Student: The target is L-ectoine synthase from Streptosporangiaceae, or possibly one domain of it: MIFRDIADILHTERDVHHEYYRSTRLLLAEDGAGVGLTDTTLNPGTKAAYGYPDRTEIAYCLSGAATAVDLETGEEHAVGPGVLWVAPPGSRFTLAVTEPTRLICVFDPPIEGTGDRRTGPVRR

The starting binder is a nanobody, numbered sequentially along its chain: QVQLQESGGGLEQAGDSLRLSCAASGLTLSIYDIGWFRQAPGKEREFVAYIQGFDDSTYYTNSVKGRFTISRDNAKNTVYLQMNSLKPEDTAVYYCARAESWFPTDLASDYAYWGQGTQVTVSS

Structure prediction before any mutation:
Amino acid sequence: MIFRDIADILHTERDVHHEYYRSTRLLLAEDGAGVGLTDTTLNPGTKAAYGYPDRTEIAYCLSGAATAVDLETGEEHAVGPGVLWVAPPGSRFTLAVTEPTRLICVFDPPIEGTGDRRTGPVRR
Amino acid sequence: QVQLQESGGGLEQAGDSLRLSCAASGLTLSIYDIGWFRQAPGKEREFVAYIQGFDDSTYYTNSVKGRFTISRDNAKNTVYLQMNSLKPEDTAVYYCARAESWFPTDLASDYAYWGQGTQVTVSS
């Protein structure tokens, strides 16, 4: 049984800070759980394109507000508490974030995270 | 086993050119975002360039823009960094990396697979 409290991974290498989001990586490929899982908060006022060439992302919104646009179809979807979407491999979409938007993201197959332990944030 | 390997580093004079190669085994580079990073002595690792897997769009850090060109050869499963008009401040260990997502990122923590690095030294 894997048992992990998010409080124990804050401020570790699994707690990733980016201009667009903060992502705590609760499950990675190295954990052997069969899927990846992140608790991710998207920063308000941001807009970016997302997608994975080789895995499914399932995202479930716990709180916040955003607009998702499927870049293959042009379809627009409101994101708020209780909304789920599935991005198959090779899909692309944008998220335009209006409120801090907290997502549980599941990845099949699991994400690796950073593979080089010498890696730190890139300074710009 | 997945491996990226940089090559082509060496000692150059200011104003010279050098081409770095990033080859992969057990890992496809086509369709994926590939980045180059560098780390100079006593400094943190910094972003240099990436090429997007979705559409081959490129992005460069300001200090190399117009001098460096990232490209890929899918037939050889290889990504290149052409470095022209070299300067002493380009002296660093250069790393290539493959991202897991198509999120256009200069953040090293978004790259899962890393090479061991190749040294580039530019004397005045």
């Amino acid at each position: 049984m894997i048992f992990r409290d998010i409080a124990d991974i804050l401020h570790t290498e699994r707690d990733v800070h980016h201009e667009y989001y903060r992502s705590t990586r609760l499950l990675l490929a190295e954990d052997g759980a069969g899927v990846g899982l992140t608790d991710t908060t998207l920063n308000p006022g941001t807009k970016a394109a997302y997608g994975y060439p080789d895995r499914t992302e399932i995202a479930y919104c716990l709180s916040g507000a955003a607009t998702a646009v499927d870049l293959e179809t042009g379809e627009e979807h409101a994101v708020g508490p209780g909304v789920l979407w599935v991005a198959p491999p090779g899909s692309r979409f944008t998220l335009a974030v209006t409120e801090p938007t907290r997502l549980i993201c599941v990845f099949d197959p699991p994400i690796e995270g950073t593979g080089d332990r010498r890696t730190g944030p890139v300074r710009r | 086993q997945v491996q990226l390997q940089e090559s082509g580093g060496g000692l150059e004079q200011a104003g010279d050119s050098l081409r770095l190669s990033c080859a992969a085994s057990g890992l496809t580079l086509s369709i994926y975002d590939i980045g180059w990073f560098r780390q100079a002595p006593g400094k943190e690792r910094e972003f240099v360039a990436y090429i997007q897997g979705f559409d081959d769009s490129t992005y460069y850090t300001n200090s190399v823009k117009g001098r460096f060109t990232i490209s890929r050869d899918n037939a050889k499963n290889t990504v290149y960094l052409q470095m022209n008009s070299l300067k002493p401040e380009d002296t660093a260990v250069y790393y290539c990396a493959r991202a897991e997502s198509w999120f256009p990122t200069d953040l090293a923590s978004d790259y899962a697979y890393w090479g061991q690095g190749t040294q580039v030294t530019v004397s005045s």

Where do they meet?

Tutor: The structures and binding changes here are all a computational model's predictions, not observations. The site includes target strand residues V16 to H18, Y21 and R25, the stretch A48 to R55, and loops G90 to R92 and I111 to V122. The nanobody's CDR3 makes most of the contacts, helped by CDR1, CDR2 and the framework. Each variant is compared with the template, meaning the best design so far.

Student: Evaluate L107G: better binder, worse binder, or equivalent?

Tutor: Worse, by prediction. L107 in CDR3 rests against target H18, and with glycine there the model cannot place the binder reliably. Losing that hydrophobic contact and loosening the loop may both contribute.

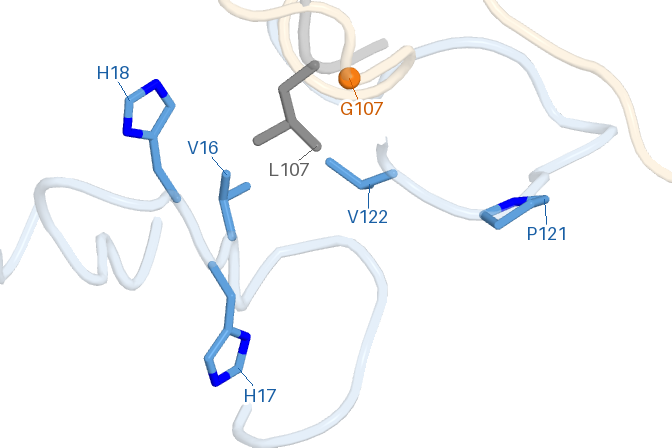
L107G near target V16, H17 and H18, with the old side chain gray, the new one orange and target residues blue. Each close-up shows one of several predicted models, with close polar atoms joined by dashes; the description keeps to bonds found in a majority of the models.

Student: In what direction, if any, would F103G move binding?

Tutor: Upward, the model says. F103 in CDR3 lies against target H18, Y20, Y21, A48 and Y50, whereas glycine only grazes A49 and R92. Binder P104 now meets target Y20, and binder D110 loses its salt bridge to target R25. Fewer contacts don't explain a gain, but perhaps glycine lets the loop settle more comfortably. This becomes the template.

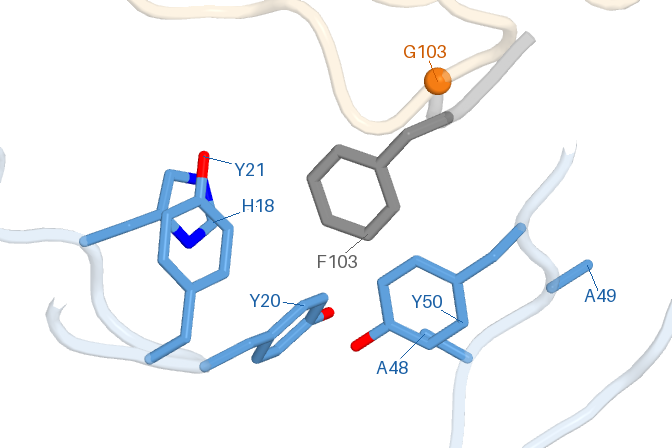
F103G with target H18, Y20, Y21 and A48 to Y50.

Student: Judge the F54E variant: does binding drop?

Tutor: Yes, predicted binding drops steeply. F54 in CDR2 lies against target R92, and glutamate leaves no trustworthy pose. An acid beside arginine sounds attractive, but this position seems to benefit more from a nonpolar surface.

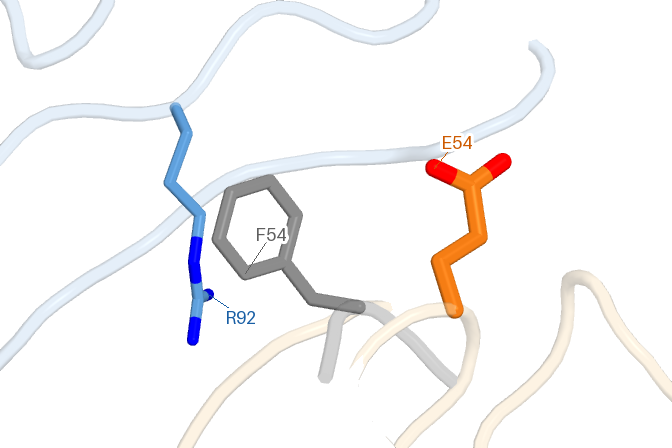
F54E laid onto the earlier design's pose, beside target R92.

Student: Would Y32G+S101P+L107A outcompete the template?

Tutor: No, it is expected to lose badly, with no dependable pose. Y32 in CDR1 normally touches target P53 and hydrogen-bonds to target D54, while CDR3's S101 and L107 meet target Y52 and H18. Two side chains shrink and proline constrains the backbone, so the blame can't be apportioned.

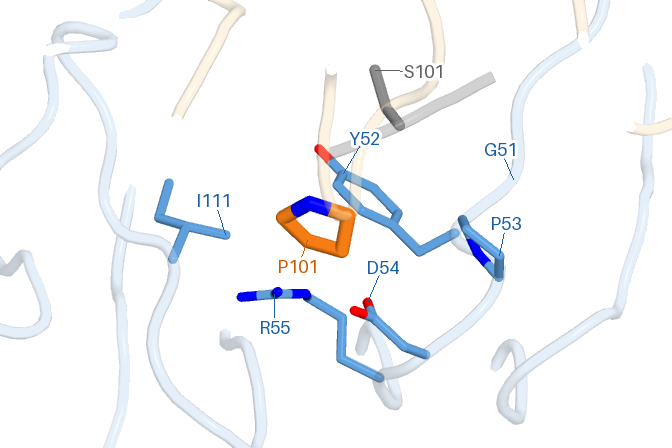
S101P laid onto the earlier design's pose, with target G51 to R55 and I111.

Student: Relative to the template, would Q52E raise or lower binding?

Tutor: Raise it, according to the prediction. Q52 in CDR2 hardly reaches target R92, but glutamate, similar in size and negatively charged, forms a salt bridge with it. Binder G103's backbone also gains a hydrogen bond to that arginine, though binder S109 loses contact with target V16. Charge pairing probably drives the gain, and the template now includes E52.

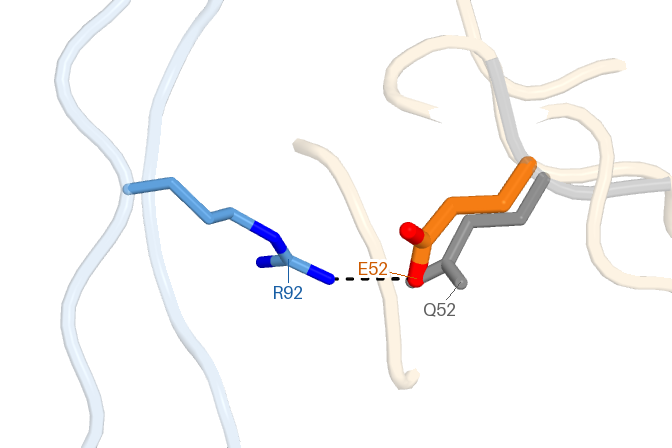
Q52E beside target R92.

Student: Is W102Y a better binder, a worse one, or equivalent?

Tutor: Far worse in the model, which finds no convincing arrangement. W102 in CDR3 fits against target G51, P53, G90 and R92, with a backbone-to-backbone hydrogen bond to G51. Tyrosine is aromatic too, but presumably cannot cover the same surface as the larger indole.

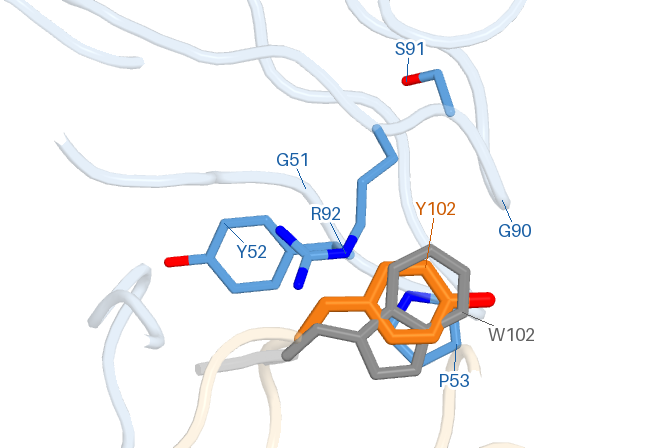
W102Y with target G51 to P53 and G90 to R92.

Student: Which way, if any, would L107V move binding?

Tutor: Downward, as computed. Valine still touches target H18, and binder D110 gains a hydrogen bond to target Y21. However, the backbone hydrogen bonds from binder G103 to target R92 and binder S109 to target R25 disappear. The shorter, beta-branched side chain may seat CDR3 less well.

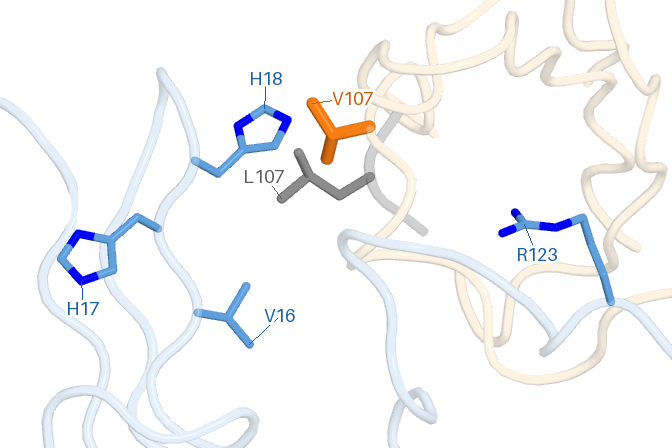
L107V with target V16 to H18 and R123.

Student: Judge P104W: does binding drop?

Tutor: Yes, it is predicted to drop. P104 in CDR3 contacts target H18 and Y20, while tryptophan contacts Y20 and A48. Binder D110 gains bonds to target Y21 and R25, but binder G103 loses its bond to target R92. The bulky ring may disturb a turn that proline supports.

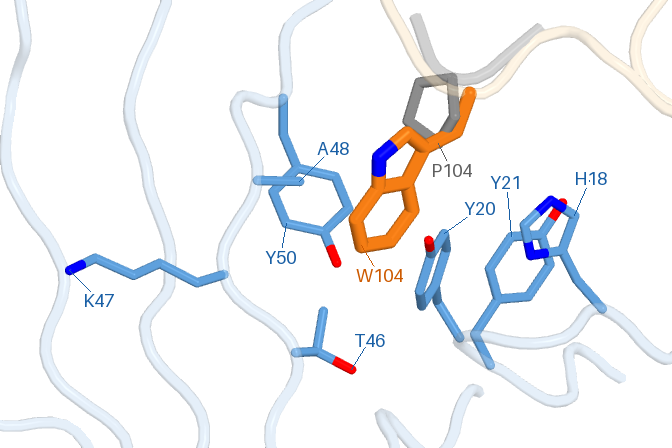
P104W with target H18, Y20, Y21, A48 and Y50.

Student: Would E100Q+S109A+A112H outcompete the template?

Tutor: Yes, the model suggests it would. All three sit in CDR3. Q100 gives up the salt bridge to target R55 and a hydrogen bond to target G113, but keeps its contacts with target I111 and E112. A109 retains the backbone bond to target R25 and adds nonpolar contact with V16. H112 still touches target E112 and adds a hydrogen bond to R117. Removing an acid beside target E112 might also help, but no single substitution can take the credit. All three enter the template.

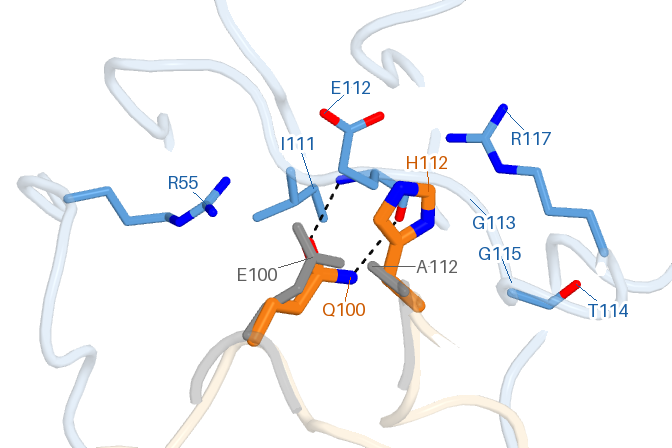
E100Q and A112H with target R55, I111 to G115 and R117.

Student: Would Q100E+S101F+H112A be expected to raise or lower binding?

Tutor: Lower it, most likely. Binder E100 recovers the salt bridge to target R55, and binder D110 bonds to target Y21 and R25. Yet binder A112 cannot hydrogen-bond to target R117, and binder G103 lets go of target R92. F101 touches target Y52, as serine does. This is consistent with Q100 and H112 being useful, though S101F clouds the comparison.

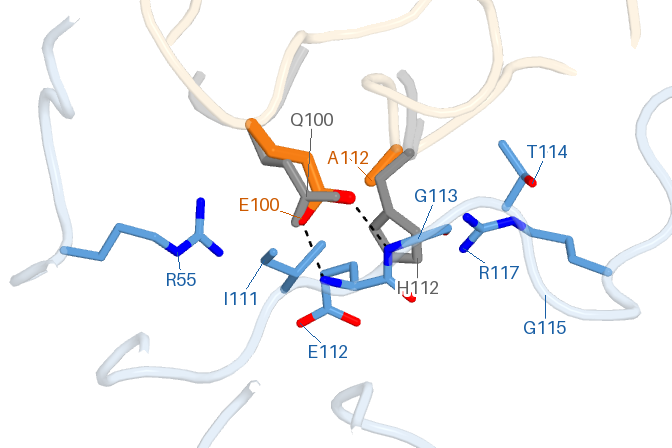
Q100E and H112A with target R55, I111 to G115 and R117.

Student: Evaluate F54Y+R98W+L107W: better, worse, or equivalent?

Tutor: Much worse, computationally. Binder Y54 stays on target R92 and adds a hydrogen bond to E72, while binder W107 touches target H18 and E19. CDR3's R98 only brushes target D54 in the template, and tryptophan there makes no consistent contact. The whole binder shifts, perhaps to accommodate the added bulk.

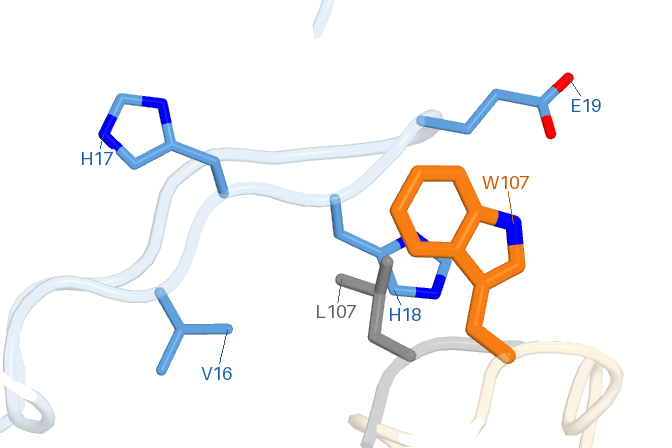
L107W with target V16 to E19.

Student: In what direction, if any, would F54W+W102N+G103E move binding?

Tutor: Sharply downward in the prediction, with no credible pose. In the template, all three binder positions touch target R92. Replacing W102 with a small polar residue is a natural suspect, given the tyrosine result, but the extra bulk at 54 or the loss of glycine could also matter.

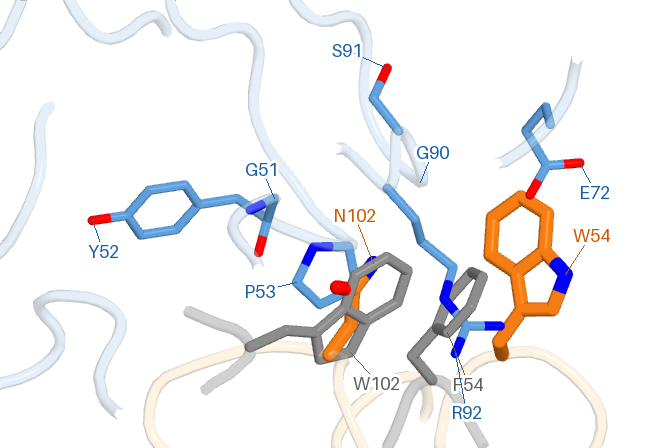
W102N and F54W with target G51 to P53, E72 and G90 to R92.

Student: Does binding drop with F54Y+P104H+A109L?

Tutor: No, predicted binding holds about steady. Binder Y54 again adds a hydrogen bond to target E72. H104 trades proline's contact with target Y50 for A48 and hydrogen-bonds to H18 and A49. L109 extends beyond target V16 to E13 and T114. The backbone bond to target R92 passes from binder G103 to W102. The extra contacts bring no net gain, so the template stays.

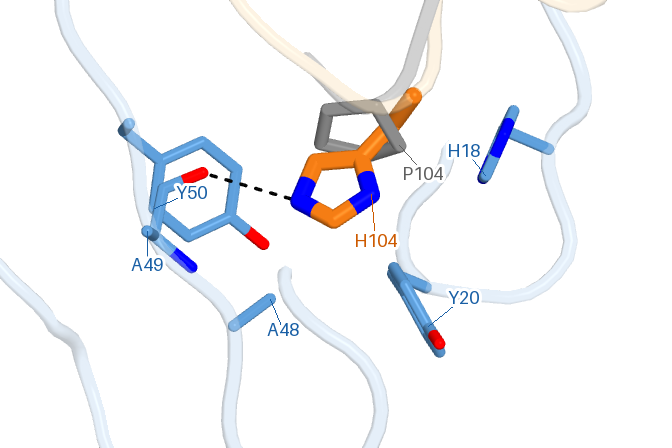
P104H with target H18, Y20 and A48 to Y50.

Student: Would F54P+D106Y+D110E outcompete the template?

Tutor: No, it is predicted to lose. Binder P54 still touches target R92. In CDR3, Y106 replaces aspartate's hydrogen bond to target H18 with packing and bonds to E19 instead, while the longer E110 hydrogen-bonds to target Y21. Binder G103 loses its bond to target R92. Altered loop shapes may outweigh the new contacts, but no substitution is isolated.

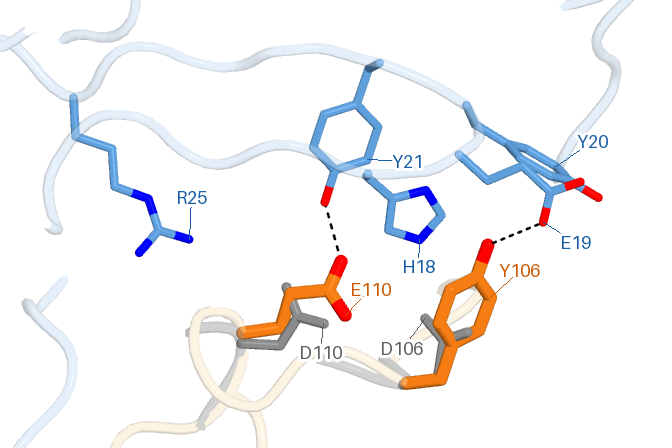
D106Y and D110E with target H18 to Y21 and R25.

Student: Relative to the template, would D110P raise or lower binding?

Tutor: Lower it greatly, the model predicts, and the pose becomes uncertain. Binder D110 only skims target Y21 and R25, so lost contacts explain little. Proline restricts the backbone and lacks an amide hydrogen, which may distort this part of CDR3.

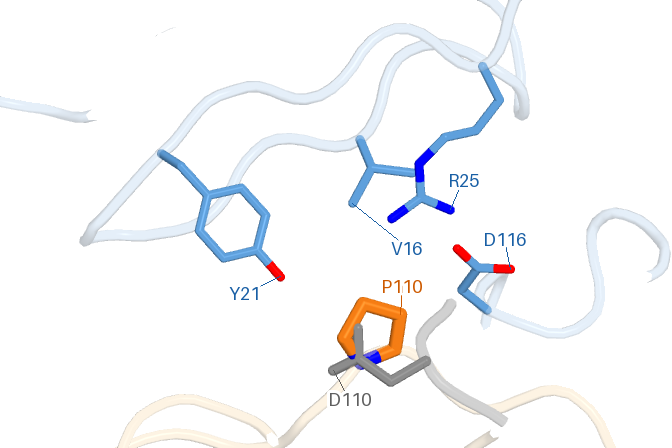
D110P with target V16, Y21, R25 and D116.

Student: Is E52Q+Q100R+H112A better, worse, or equivalent?

Tutor: Far worse by prediction, without a reliable placement. The binder gives up the side chains that form the salt bridge to target R92 and the hydrogen bond to target R117. Its new R100 would also bring positive charge near target R55. Any of these could contribute.

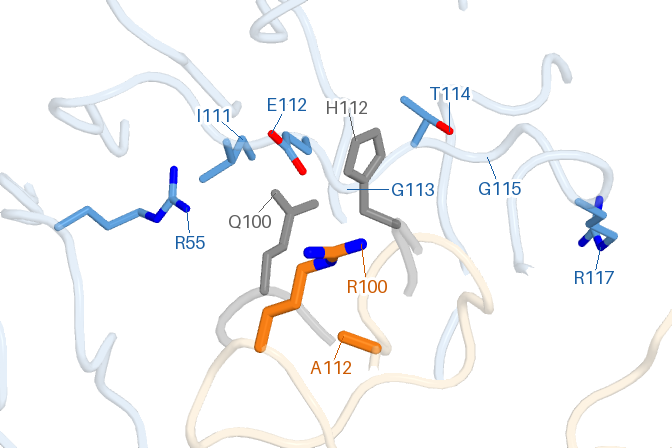
Q100R and H112A with target R55, I111 to G115 and R117.

Student: Which way, if any, would W102L+P104L+A109T move binding?

Tutor: Far downward, as modelled, and no pose is convincing. The substitutions remove the indole against target G51 and P53, the proline against target H18, Y20 and Y50, and the alanine against target V16. Every replacement of binder W102 fares badly, though only tyrosine is tested alone.

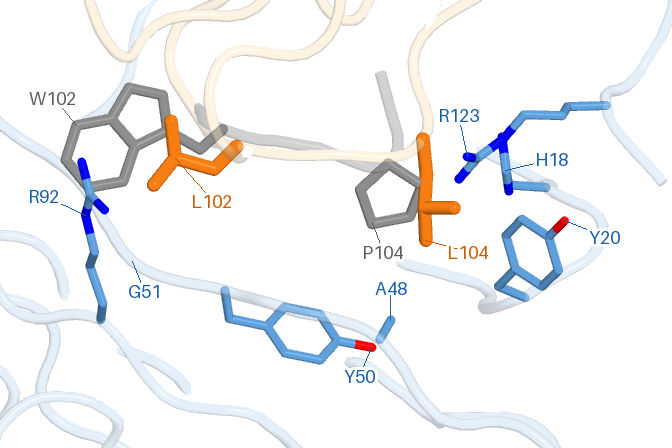
W102L and P104L with target H18, Y20, A48, Y50, G51 and R92.

Student: Which design is best overall?

Tutor: The one carrying Q52E+E100Q+F103G+S109A+A112H: QVQLQESGGGLEQAGDSLRLSCAASGLTLSIYDIGWFRQAPGKEREFVAYIEGFDDSTYYTNSVKGRFTISRDNAKNTVYLQMNSLKPEDTAVYYCARAQSWGPTDLAADYHYWGQGTQVTVSS

It is predicted to bind far better than the starting nanobody, although confidence in its interface is only moderate.

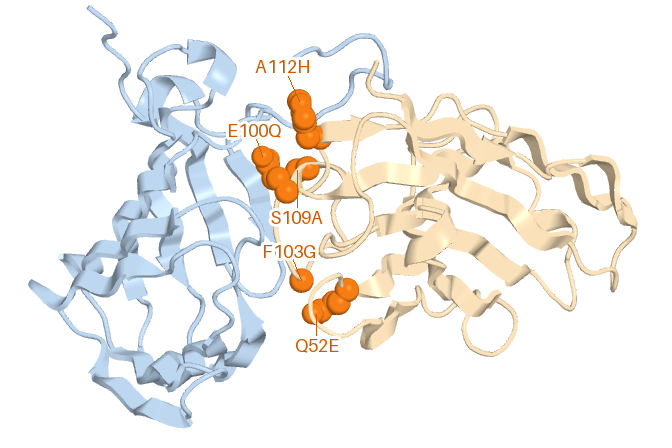
The final complex, target pale blue and binder pale orange, with side chains that differ from the start as orange spheres.

Student: So what does this target want from a binder?

Tutor: The predictions favor surrounding target R92 with complementary groups: glutamate at binder position 52, phenylalanine at 54, tryptophan at 102 and glycine at 103, whose backbone bonds to the arginine. That tryptophan also covers target G51, P53 and G90. Along target H18, they favor leucine at binder 107, with proline at 104 also meeting target Y20 and Y50. Binder Q100, A109 and H112 are favored as a set, engaging target I111, E112, V16 and R117. Binder Y32 anchors against target P53 and D54, though it is never changed alone.

The predictions argue against replacing the binder's W102, shrinking L107, or placing glutamate at 54, tryptophan at 104 or proline at 110. They also suggest that extra contacts, even salt bridges, are worth little if CDR3 has to sit less well to make them.